Editing a nanobody against a Rhodococcus DUF3263 protein

The target, a DUF3263 domain-containing protein from Rhodococcus: MIAGGRTDAERIQAWRRLCDYLARNGAVSPHARWVVNFAITWAPFGGASPAELLETFGVSPGRYIQMLREALDPHGAADYVGTVKRQLSESLLQAWAGADPARSRARRAA

The starting nanobody: QVKLQESGGGLVQPGESLTLSCAVSVRISSIPFMGWYRQAPGKQREMVASISDDGTTSYLDSVKGRFTVSRDNTKNTVKLQMNSLKPEDTAIYYCNALDFVGDRTVEYWGQGTQVTVSS

Here is the predicted structure of the unmutated complex.
């Protein structure tokens, strides 16, 4: 795998491969796949703006982050599906830290 | 292409420990996910532990606190330390790797090693 790519493009591609893996295994619904792919697209920018989230999903930034967490919730799965969900969730939430109200305070202080 | 060979299985008493080892034919630092599955007679195969290339681990609930998975990139091996073994841990243990080659998902499996914990 090209996990942990050296450029933004390589990292985005690795994340899309993980999302594709989840979809091929029936682990994300079409809606969840949409939510995850949106997060991947905006990850290099630190997340999408509140306006973009309202336009695309009709939600606040906090609600969107909750939707992303729900889409990648492993539900206690002890297989590679669960492992991929945990890793992808951690990576995307970190990339979106500035857009998450709970985490943006900590990131600005750092 | 990738070959996985388990070792370290055997017959033990309850409460004893075993270390399983998995030798890998390619550099494991480039393999994003490796892990251990087990299968007992008449049961479905279940993942016991996994470890990603960044060191993140995950465990089956019933083995948390007793089993530890690790990577040794220098020796090109993945290990499973199994402590406080119980009869219900009796199974064939398989080393496994999940890799991505281009846009394809590829899983590699070892042949398995038997672990038997006498009741």
């Amino acid at each position: 795998m090209i996990a942990g790519g050296r450029t933004d493009a390589e990292r985005i591609q690795a994340w899309r491969r993980l999302c594709d893996y989840l979809a091929r295994n029936g682990a994300v619904s079409p809606h969840a796949r949409w939510v995850v792919n949106f997060a991947i697209t905006w990850a290099p920018f630190g997340g999408a703006s509140p306006a973009e989230l309202l336009e695309t999903f009709g939600v606040s930034p906090g609600r969107y982050i909750q939707m992303l967490r729900e889409a990648l919730d492993p539900h206690g799965a002890a297989d590679y599906v669960g492992t991929v969900k945990r890793q992808l969730s951690e990576s995307l939430l970190q990339a979106w830290a500035g857009a998450d109200p709970a985490r943006s305070r900590a990131r600005r202080a750092a | 292409q990738v070959k996985l060979q388990e070792s370290g299985g055997g017959l033990v008493q309850p409460g004893e420990s075993l270390t399983l080892s998995c030798a890998v034919s390619v550099r494991i630092s480039s393999i994003p996910f490796m892990g251990w599955y087990r299968q007992a007679p008449g049961k479905q195969r279940e993942m016991v532990a996994s470890i990603s290339d960044d060191g993140t681990t995950s465990y089956l609930d019933s083995v948390k606190g007793r089993f530890t998975v690790s990577r040794d990139n220098t020796k090109n091996t993945v290990k499973l330390q199994m402590n406080s073994l119980k009869p219900e841990d009796t199974a064939i243990y398989y080393c496994n790797a999940l890799d991505f080659v281009g846009d394809r998902t590829v899983e590699y499996w070892g042949q398995g090693t038997q672990v038997t914990v006498s009741s």

The site spans two helical stretches of the target, one bearing Leu18, Tyr21 and Arg24, the other Tyr80, Thr83, Arg86 and Gln87, plus nearby loop residues. Numbering is sequential along each chain, with no antibody scheme. All structures, and all verdicts on whether binding rises, falls or holds, are computed rather than measured.

1. Would the nanobody lose grip with Gly35 to Asp, Asn96 to Arg and Gly102 to Asn? Prediction: Yes, its grip would loosen. In the parent sequence, Gly35 (CDR1) and Asn96 (CDR3) both hydrogen-bond to target Tyr80, while Gly102 only grazes target Arg17. The mutant has no reliable pose. Larger, charged side chains may crowd Tyr80, though the edits cannot be separated. The starting sequence remains the parent.

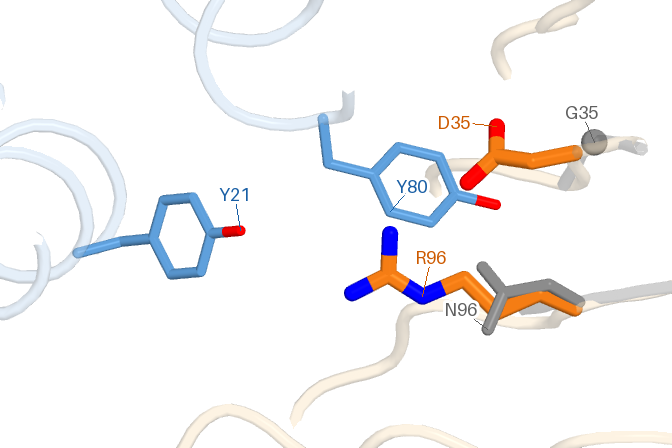
Asn96 to Arg and Gly35 to Asp, laid onto the parent's pose near Tyr21 and Tyr80, with old side chains gray, new ones orange and target residues blue. These views use one predicted model apiece and draw its polar contacts as dashes; the text follows the consensus of the predictions, so the two can differ.

2. Rank Phe33 to Asn plus Ser50 to Asp against the parent sequence: which binds more strongly? Prediction: The parent does. Its Phe33, in CDR1, rests against target Leu18, Tyr80, Thr83, Val84 and Gln87, and Ser50, in CDR2, hydrogen-bonds to Thr83. The mutant cannot be placed confidently. A small amide probably covers this largely nonpolar patch poorly, and Asp may be costly to bury. Neither edit is kept.

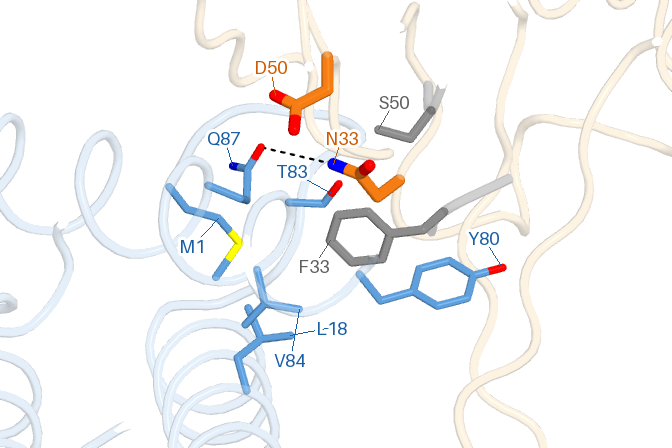
Phe33 to Asn and Ser50 to Asp, with target Leu18, Tyr80, Thr83, Val84 and Gln87.

3. True or false: Pro32 to Ala, Phe33 to Leu and Ser50 to Gly make a weaker binder. Prediction: True, it becomes weaker. Pro32 has no steady contact to lose, but Leu lacks the broad ring of Phe33, and Gly has no hydroxyl to offer target Thr83. The pose is again uncertain, so nonpolar character at 33 may not be enough, although the other edits could be responsible. The parent sequence stays.

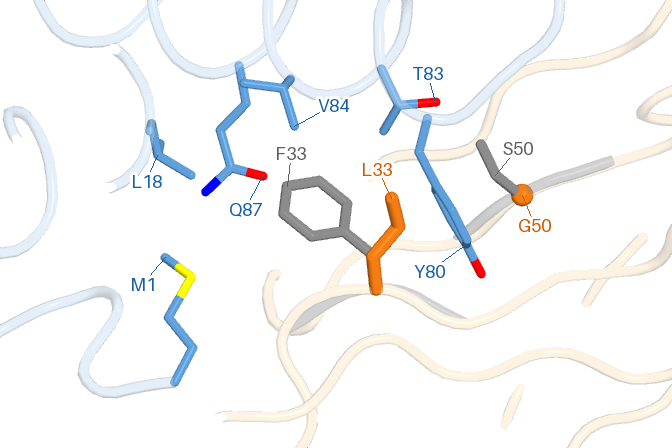
Phe33 to Leu and Ser50 to Gly, laid onto the parent's pose near target Leu18, Tyr80, Thr83 and Val84.

4. How would Thr105 to Asp change the interaction with the target? Prediction: It would strengthen it. Thr105, in CDR3, lies against target Tyr21 and hydrogen-bonds to Arg24. Asp keeps the Tyr21 contact, forms a salt bridge with Arg24 and adds a hydrogen bond to Asn25. Framework Met47 also gains a backbone hydrogen bond with target Ala78. Pairing a negative charge with the arginine is the likely benefit. This mutant becomes the parent sequence.

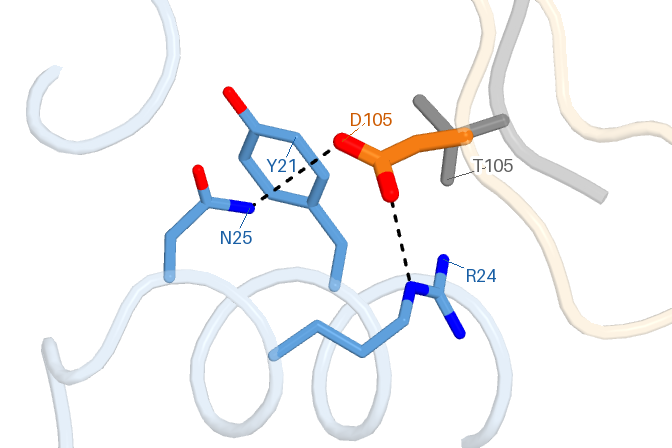
Thr105 to Asp, with target Tyr21, Arg24 and Asn25.

5. If Asp54 to Gly, Thr56 to Val and Glu107 to Gln were made, would the grip loosen? Prediction: No, it would tighten greatly. In CDR2, Thr56 only brushes target Gln87, whereas Val packs against Arg86 and Gln87. Position 54 stays marginal, and 107 eases away from target Tyr80. Elsewhere, nanobody Tyr37 and Ser52 gain hydrogen bonds to Asp79 and Gln87 respectively, and Ser50 settles against Tyr80, while the bonds to Ala78 and Asn25 disappear. Val's nonpolar surface may suit the stems of Arg86 and Gln87, and shedding two negative charges may help near target Asp79 and Glu90. No edit can be credited alone, and all three carry forward.

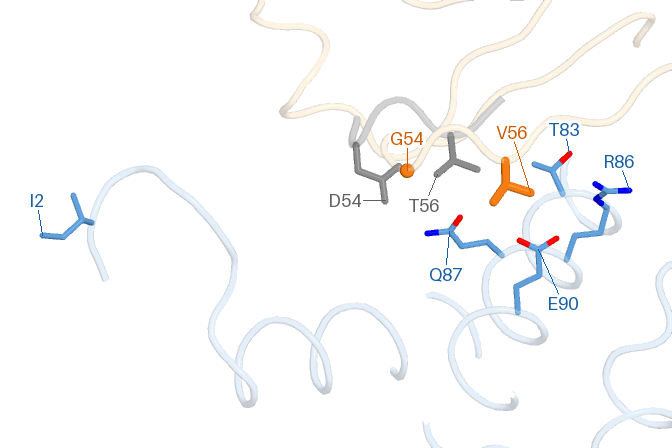
Thr56 to Val and Asp54 to Gly, with target Thr83, Arg86, Gln87 and Glu90.

6. Which binds more strongly, the parent sequence or a mutant with Ile28 to Leu and Asp53 to Tyr? Prediction: The mutant appears stronger. Asp53, in CDR2, hardly reaches target Gln87, but Tyr lies against Ala3, Gly4 and Gln87. Nanobody Ser52 now also packs on Gln87, and the Gly54 backbone hydrogen-bonds to it. Position 28 has no steady contact either way, so the added ring is the likelier cause. Both edits join the parent sequence.

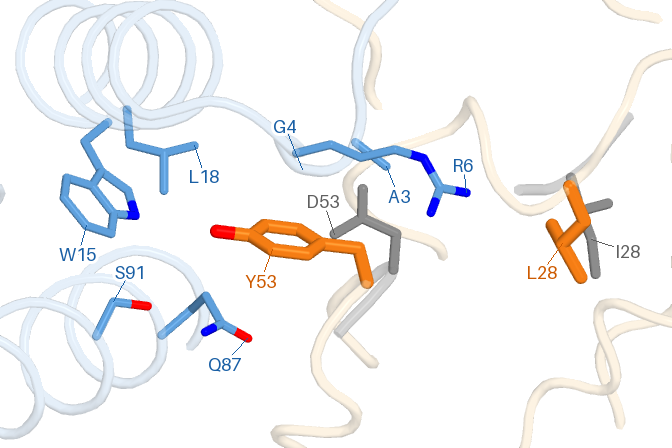
Asp53 to Tyr and Ile28 to Leu, with target residues including Ala3, Gly4 and Gln87.

7. True or false: Ser50 to Glu with Asp103 to Ser weakens binding. Prediction: True, and by a large margin. Ser50 sits against target Tyr80 and hydrogen-bonds to Thr83, while Asp103, in CDR3, bonds to Arg24 through its backbone. No dependable pose emerges. Ser could in principle keep a backbone bond, so suspicion falls on the long, charged Glu in a space suited to a small hydroxyl. Both edits are dropped.

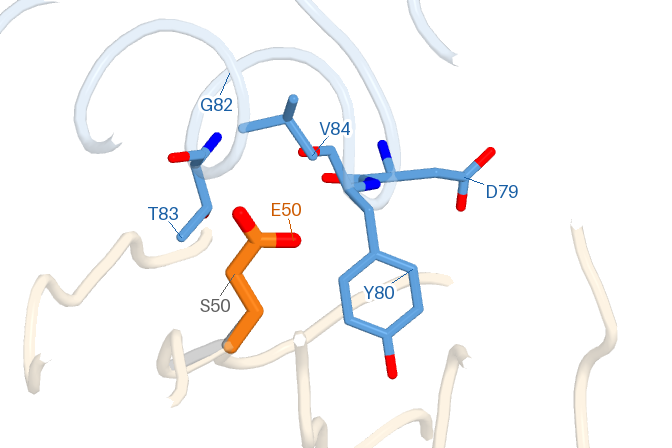
Ser50 to Glu, laid onto the parent's pose near target Asp79, Tyr80 and Thr83.

8. How would Ser30 to Asn, Ser58 to Asn and Leu98 to Arg affect the interaction? Prediction: They would weaken it sharply. Ser30 only skims target Met1 and Ala3, but Ser58 (CDR2) hydrogen-bonds to Thr83 and Arg86, and Leu98 (CDR3) packs against Tyr21 and Tyr80. The mutant's placement is uncertain. Arg may be a poor substitute for Leu against these rings, and Asn may miss the bonds Ser58 makes. The parent sequence is unchanged.

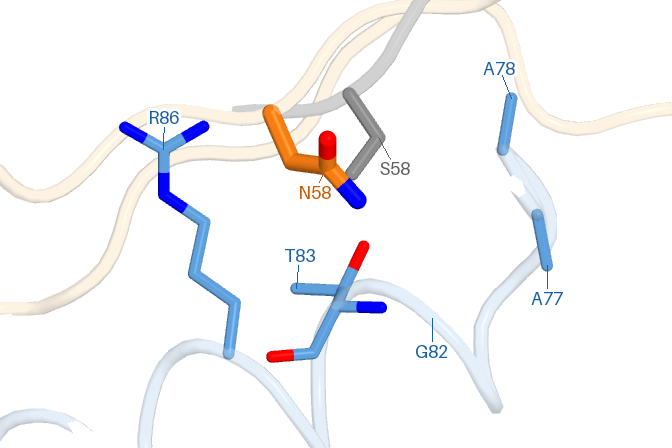
Ser58 to Asn, with target residues including Thr83 and Arg86.

9. Would Ser29 to Tyr and Gly35 to Asp cost the nanobody its grip? Prediction: Yes, it would loosen greatly. Ser29, in CDR1, has only a glancing contact with target Ala3, whereas the Gly35 backbone bonds to Tyr80. As in mutant 1, which also carries Asp35, there is no trustworthy pose. That hints that 35 has little room, though Tyr29 may contribute. Neither edit is kept.

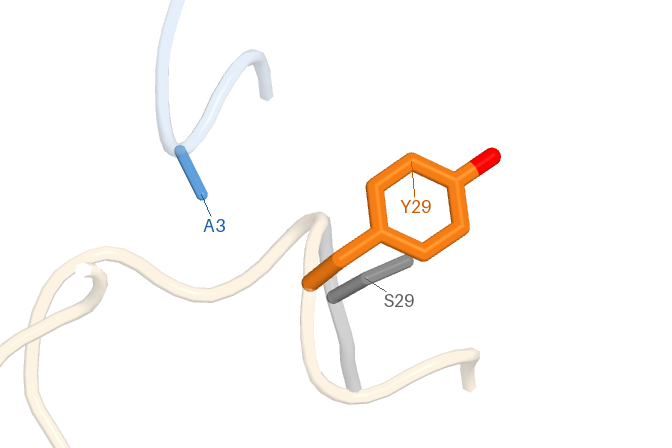
Ser29 to Tyr, laid onto the parent's pose near target Ala3.

10. Rank Ser29 to Asn, Tyr53 to His and Asp103 to Ser against the parent sequence: which binds more strongly? Prediction: The parent does. His53 gives up Tyr's packing on target Ala3, Gly4 and Gln87, merely brushing Ala3, and Asn29 loses a faint contact. The smaller ring plausibly explains the drop. Ser103 keeps the backbone bond to target Arg24, which adds to the case against Glu50 in mutant 7. The parent stays.

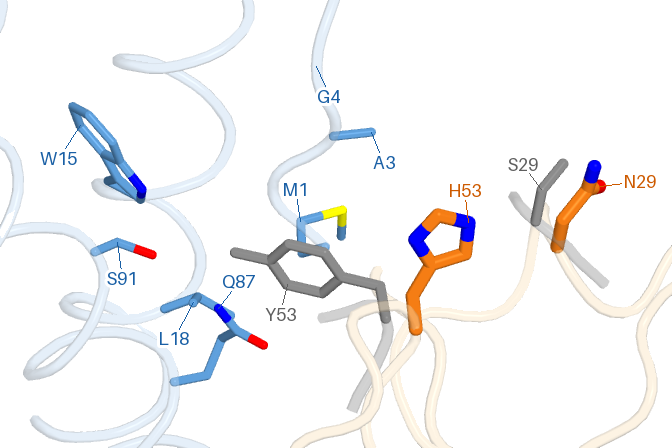
Tyr53 to His and Ser29 to Asn, with target residues including Ala3, Gly4 and Gln87.

11. True or false: Ser29 to Ile, Phe100 to Val and Gln107 to Glu make a weaker binder. Prediction: True, it becomes much weaker. Phe100, in CDR3, covers target Arg17, Leu18 and Tyr21, and Val loses Leu18. Gln107 packs on target Tyr80 in the current parent, but Glu scarcely meets it, and nanobody Phe33 slips off Gln87. New backbone hydrogen bonds form from Ile29 to Arg6, Val100 to Arg17 and Thr57 to Arg86, yet apparently cannot make up for the lost packing. The edits are discarded.

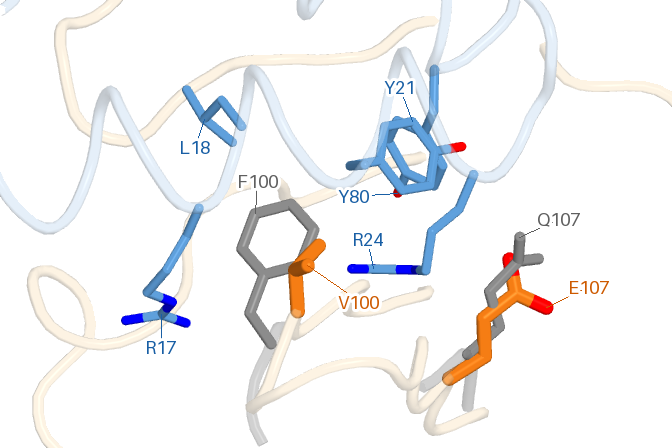
Phe100 to Val and Gln107 to Glu, with target Arg17, Leu18, Tyr21, Arg24 and Tyr80.

12. What would Phe33 to Thr, Phe100 to Trp and Asp103 to Glu do to the interaction? Prediction: They would weaken it greatly. Both phenylalanines that rest on target Leu18 are replaced, along with the residue whose backbone bonds to Arg24, and the pose becomes unreliable. Thr is probably too small for the patch under 33, and Trp may be too bulky at 100, but neither is tested alone. The parent sequence stands.

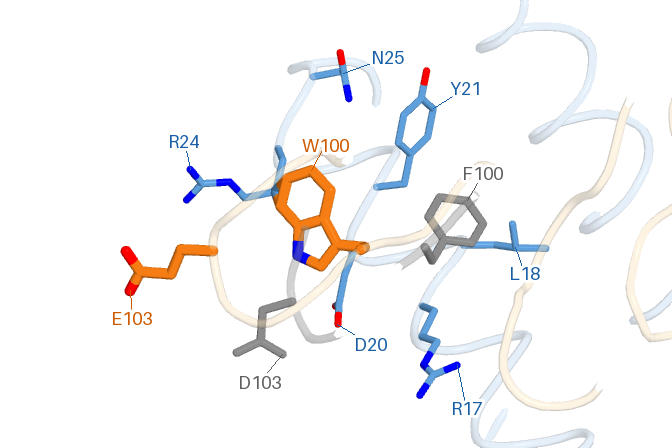
Phe100 to Trp and Asp103 to Glu, with target residues including Arg17, Leu18, Tyr21 and Arg24.

13. If the Ser30 to Thr mutant were made, would it lose grip? Prediction: No, its grip stays about the same. Ser30, in CDR1, lightly touches target Met1 and Ala3, and Thr brushes only Met1. An extra methyl group at the rim seems to matter little. The parent sequence keeps Ser.

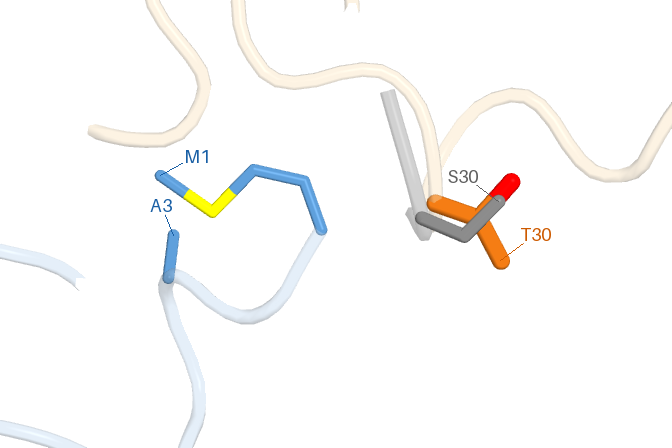
Ser30 to Thr, with target Met1 and Ala3.

14. Rank Gly35 to Pro against the parent sequence: which binds more strongly? Prediction: The parent, by far. The Gly35 backbone hydrogen-bonds to target Tyr80, and this single edit leaves no credible pose. Pro adds bulk, lacks a backbone NH and can distort a strand. Together with the Asp35 mutants, this suggests that the position needs to stay small with its backbone available. Gly is retained.

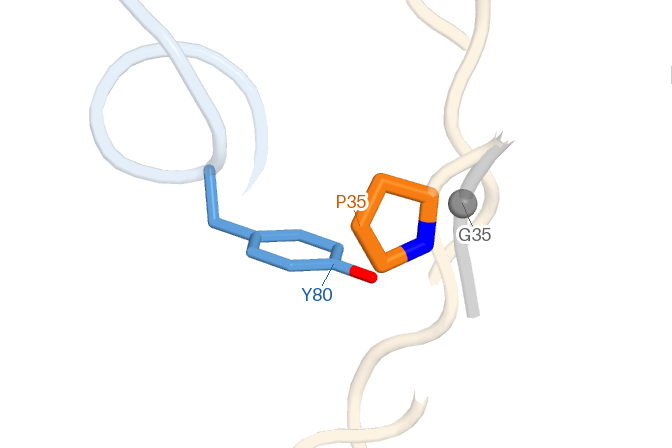
Gly35 to Pro, laid onto the parent's pose near target Tyr80.

15. True or false: Tyr53 to Asp with Val56 to Thr weakens binding. Prediction: True, it becomes weaker. Both edits restore starting residues. Thr56 keeps Val's contacts with target Arg86 and Gln87, adds Thr83 and hydrogen-bonds to Glu90, and nanobody Ser58 draws closer to Thr83. However, Asp53 loses Ala3 and Gly4 and only grazes Gln87, which also loses its packing with Phe33 and Ser52 and its bond to Gly54. The missing ring is the likelier cause. Tyr53 and Val56 stay.

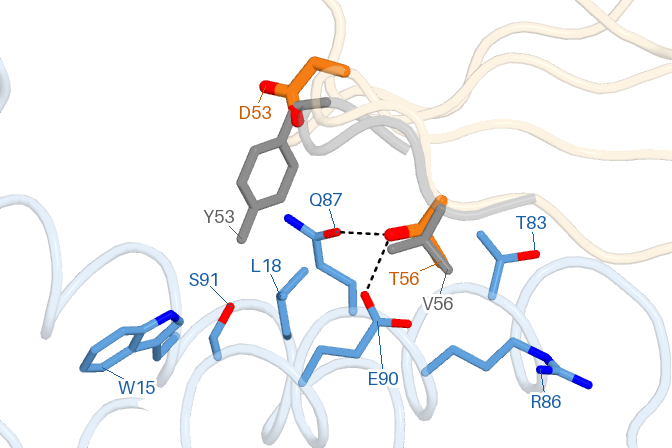
Val56 to Thr and Tyr53 to Asp, with target residues including Thr83, Arg86, Gln87 and Glu90.

16. How would Ser29 to Asp change the interaction? Prediction: It likely wouldn't change it. Ser29 skims target Ala3, and Asp skims Met1 and Ala3. The new charge finds no salt bridge and probably stays exposed to water. The edit is not kept.

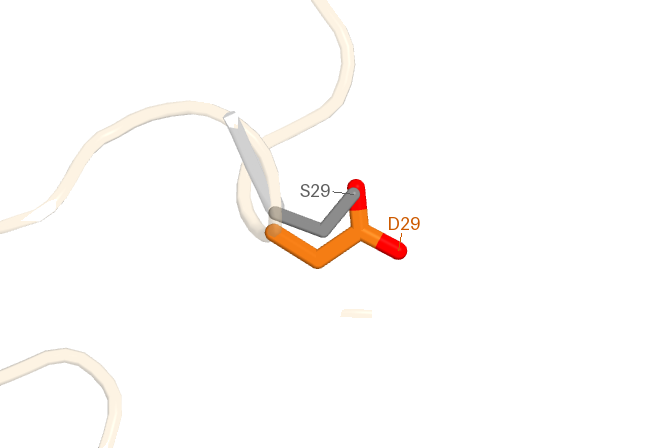
Ser29 to Asp, with no target residue near enough to be drawn.

The best design overall is mutant 6, predicted to bind far more strongly than the start, with a confidently modelled interface. It carries Ile28 to Leu, Asp53 to Tyr, Asp54 to Gly, Thr56 to Val, Thr105 to Asp and Glu107 to Gln.

Its sequence: QVKLQESGGGLVQPGESLTLSCAVSVRLSSIPFMGWYRQAPGKQREMVASISYGGVTSYLDSVKGRFTVSRDNTKNTVKLQMNSLKPEDTAIYYCNALDFVGDRDVQYWGQGTQVTVSS

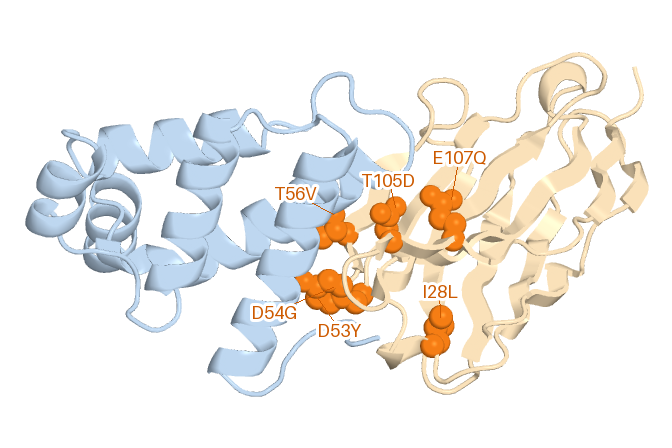
The whole final complex, with the target pale blue, the nanobody pale orange and side chains that differ from the start as orange spheres.

What does this target want from a binder? The predictions favor nonpolar cover for target Leu18, Tyr21, Tyr80 and Val84, supplied by Phe33, Leu98 and Phe100. They favor small residues around target Tyr80 and Thr83: Gly35 with its backbone free to bond, and polar Ser50, Ser58 and Asn96. Toward the edges, they favor a negative charge at 105 for target Arg24, a large aromatic ring at 53 against Ala3, Gly4 and Gln87, and the combination of Gly54, Val56 and Gln107. Nanobody positions 29 and 30 tolerate Asp and Thr respectively, without evident gain.

The predictions argue against Pro at 35, bulk or charge at 35, 50, 96 and 98, and smaller side chains at 33, 53 and 100. Only the Pro result comes from an isolated edit, so the other warnings are inferences from combined edits. In these models, extra hydrogen bonds do not appear to repay the loss of aromatic packing.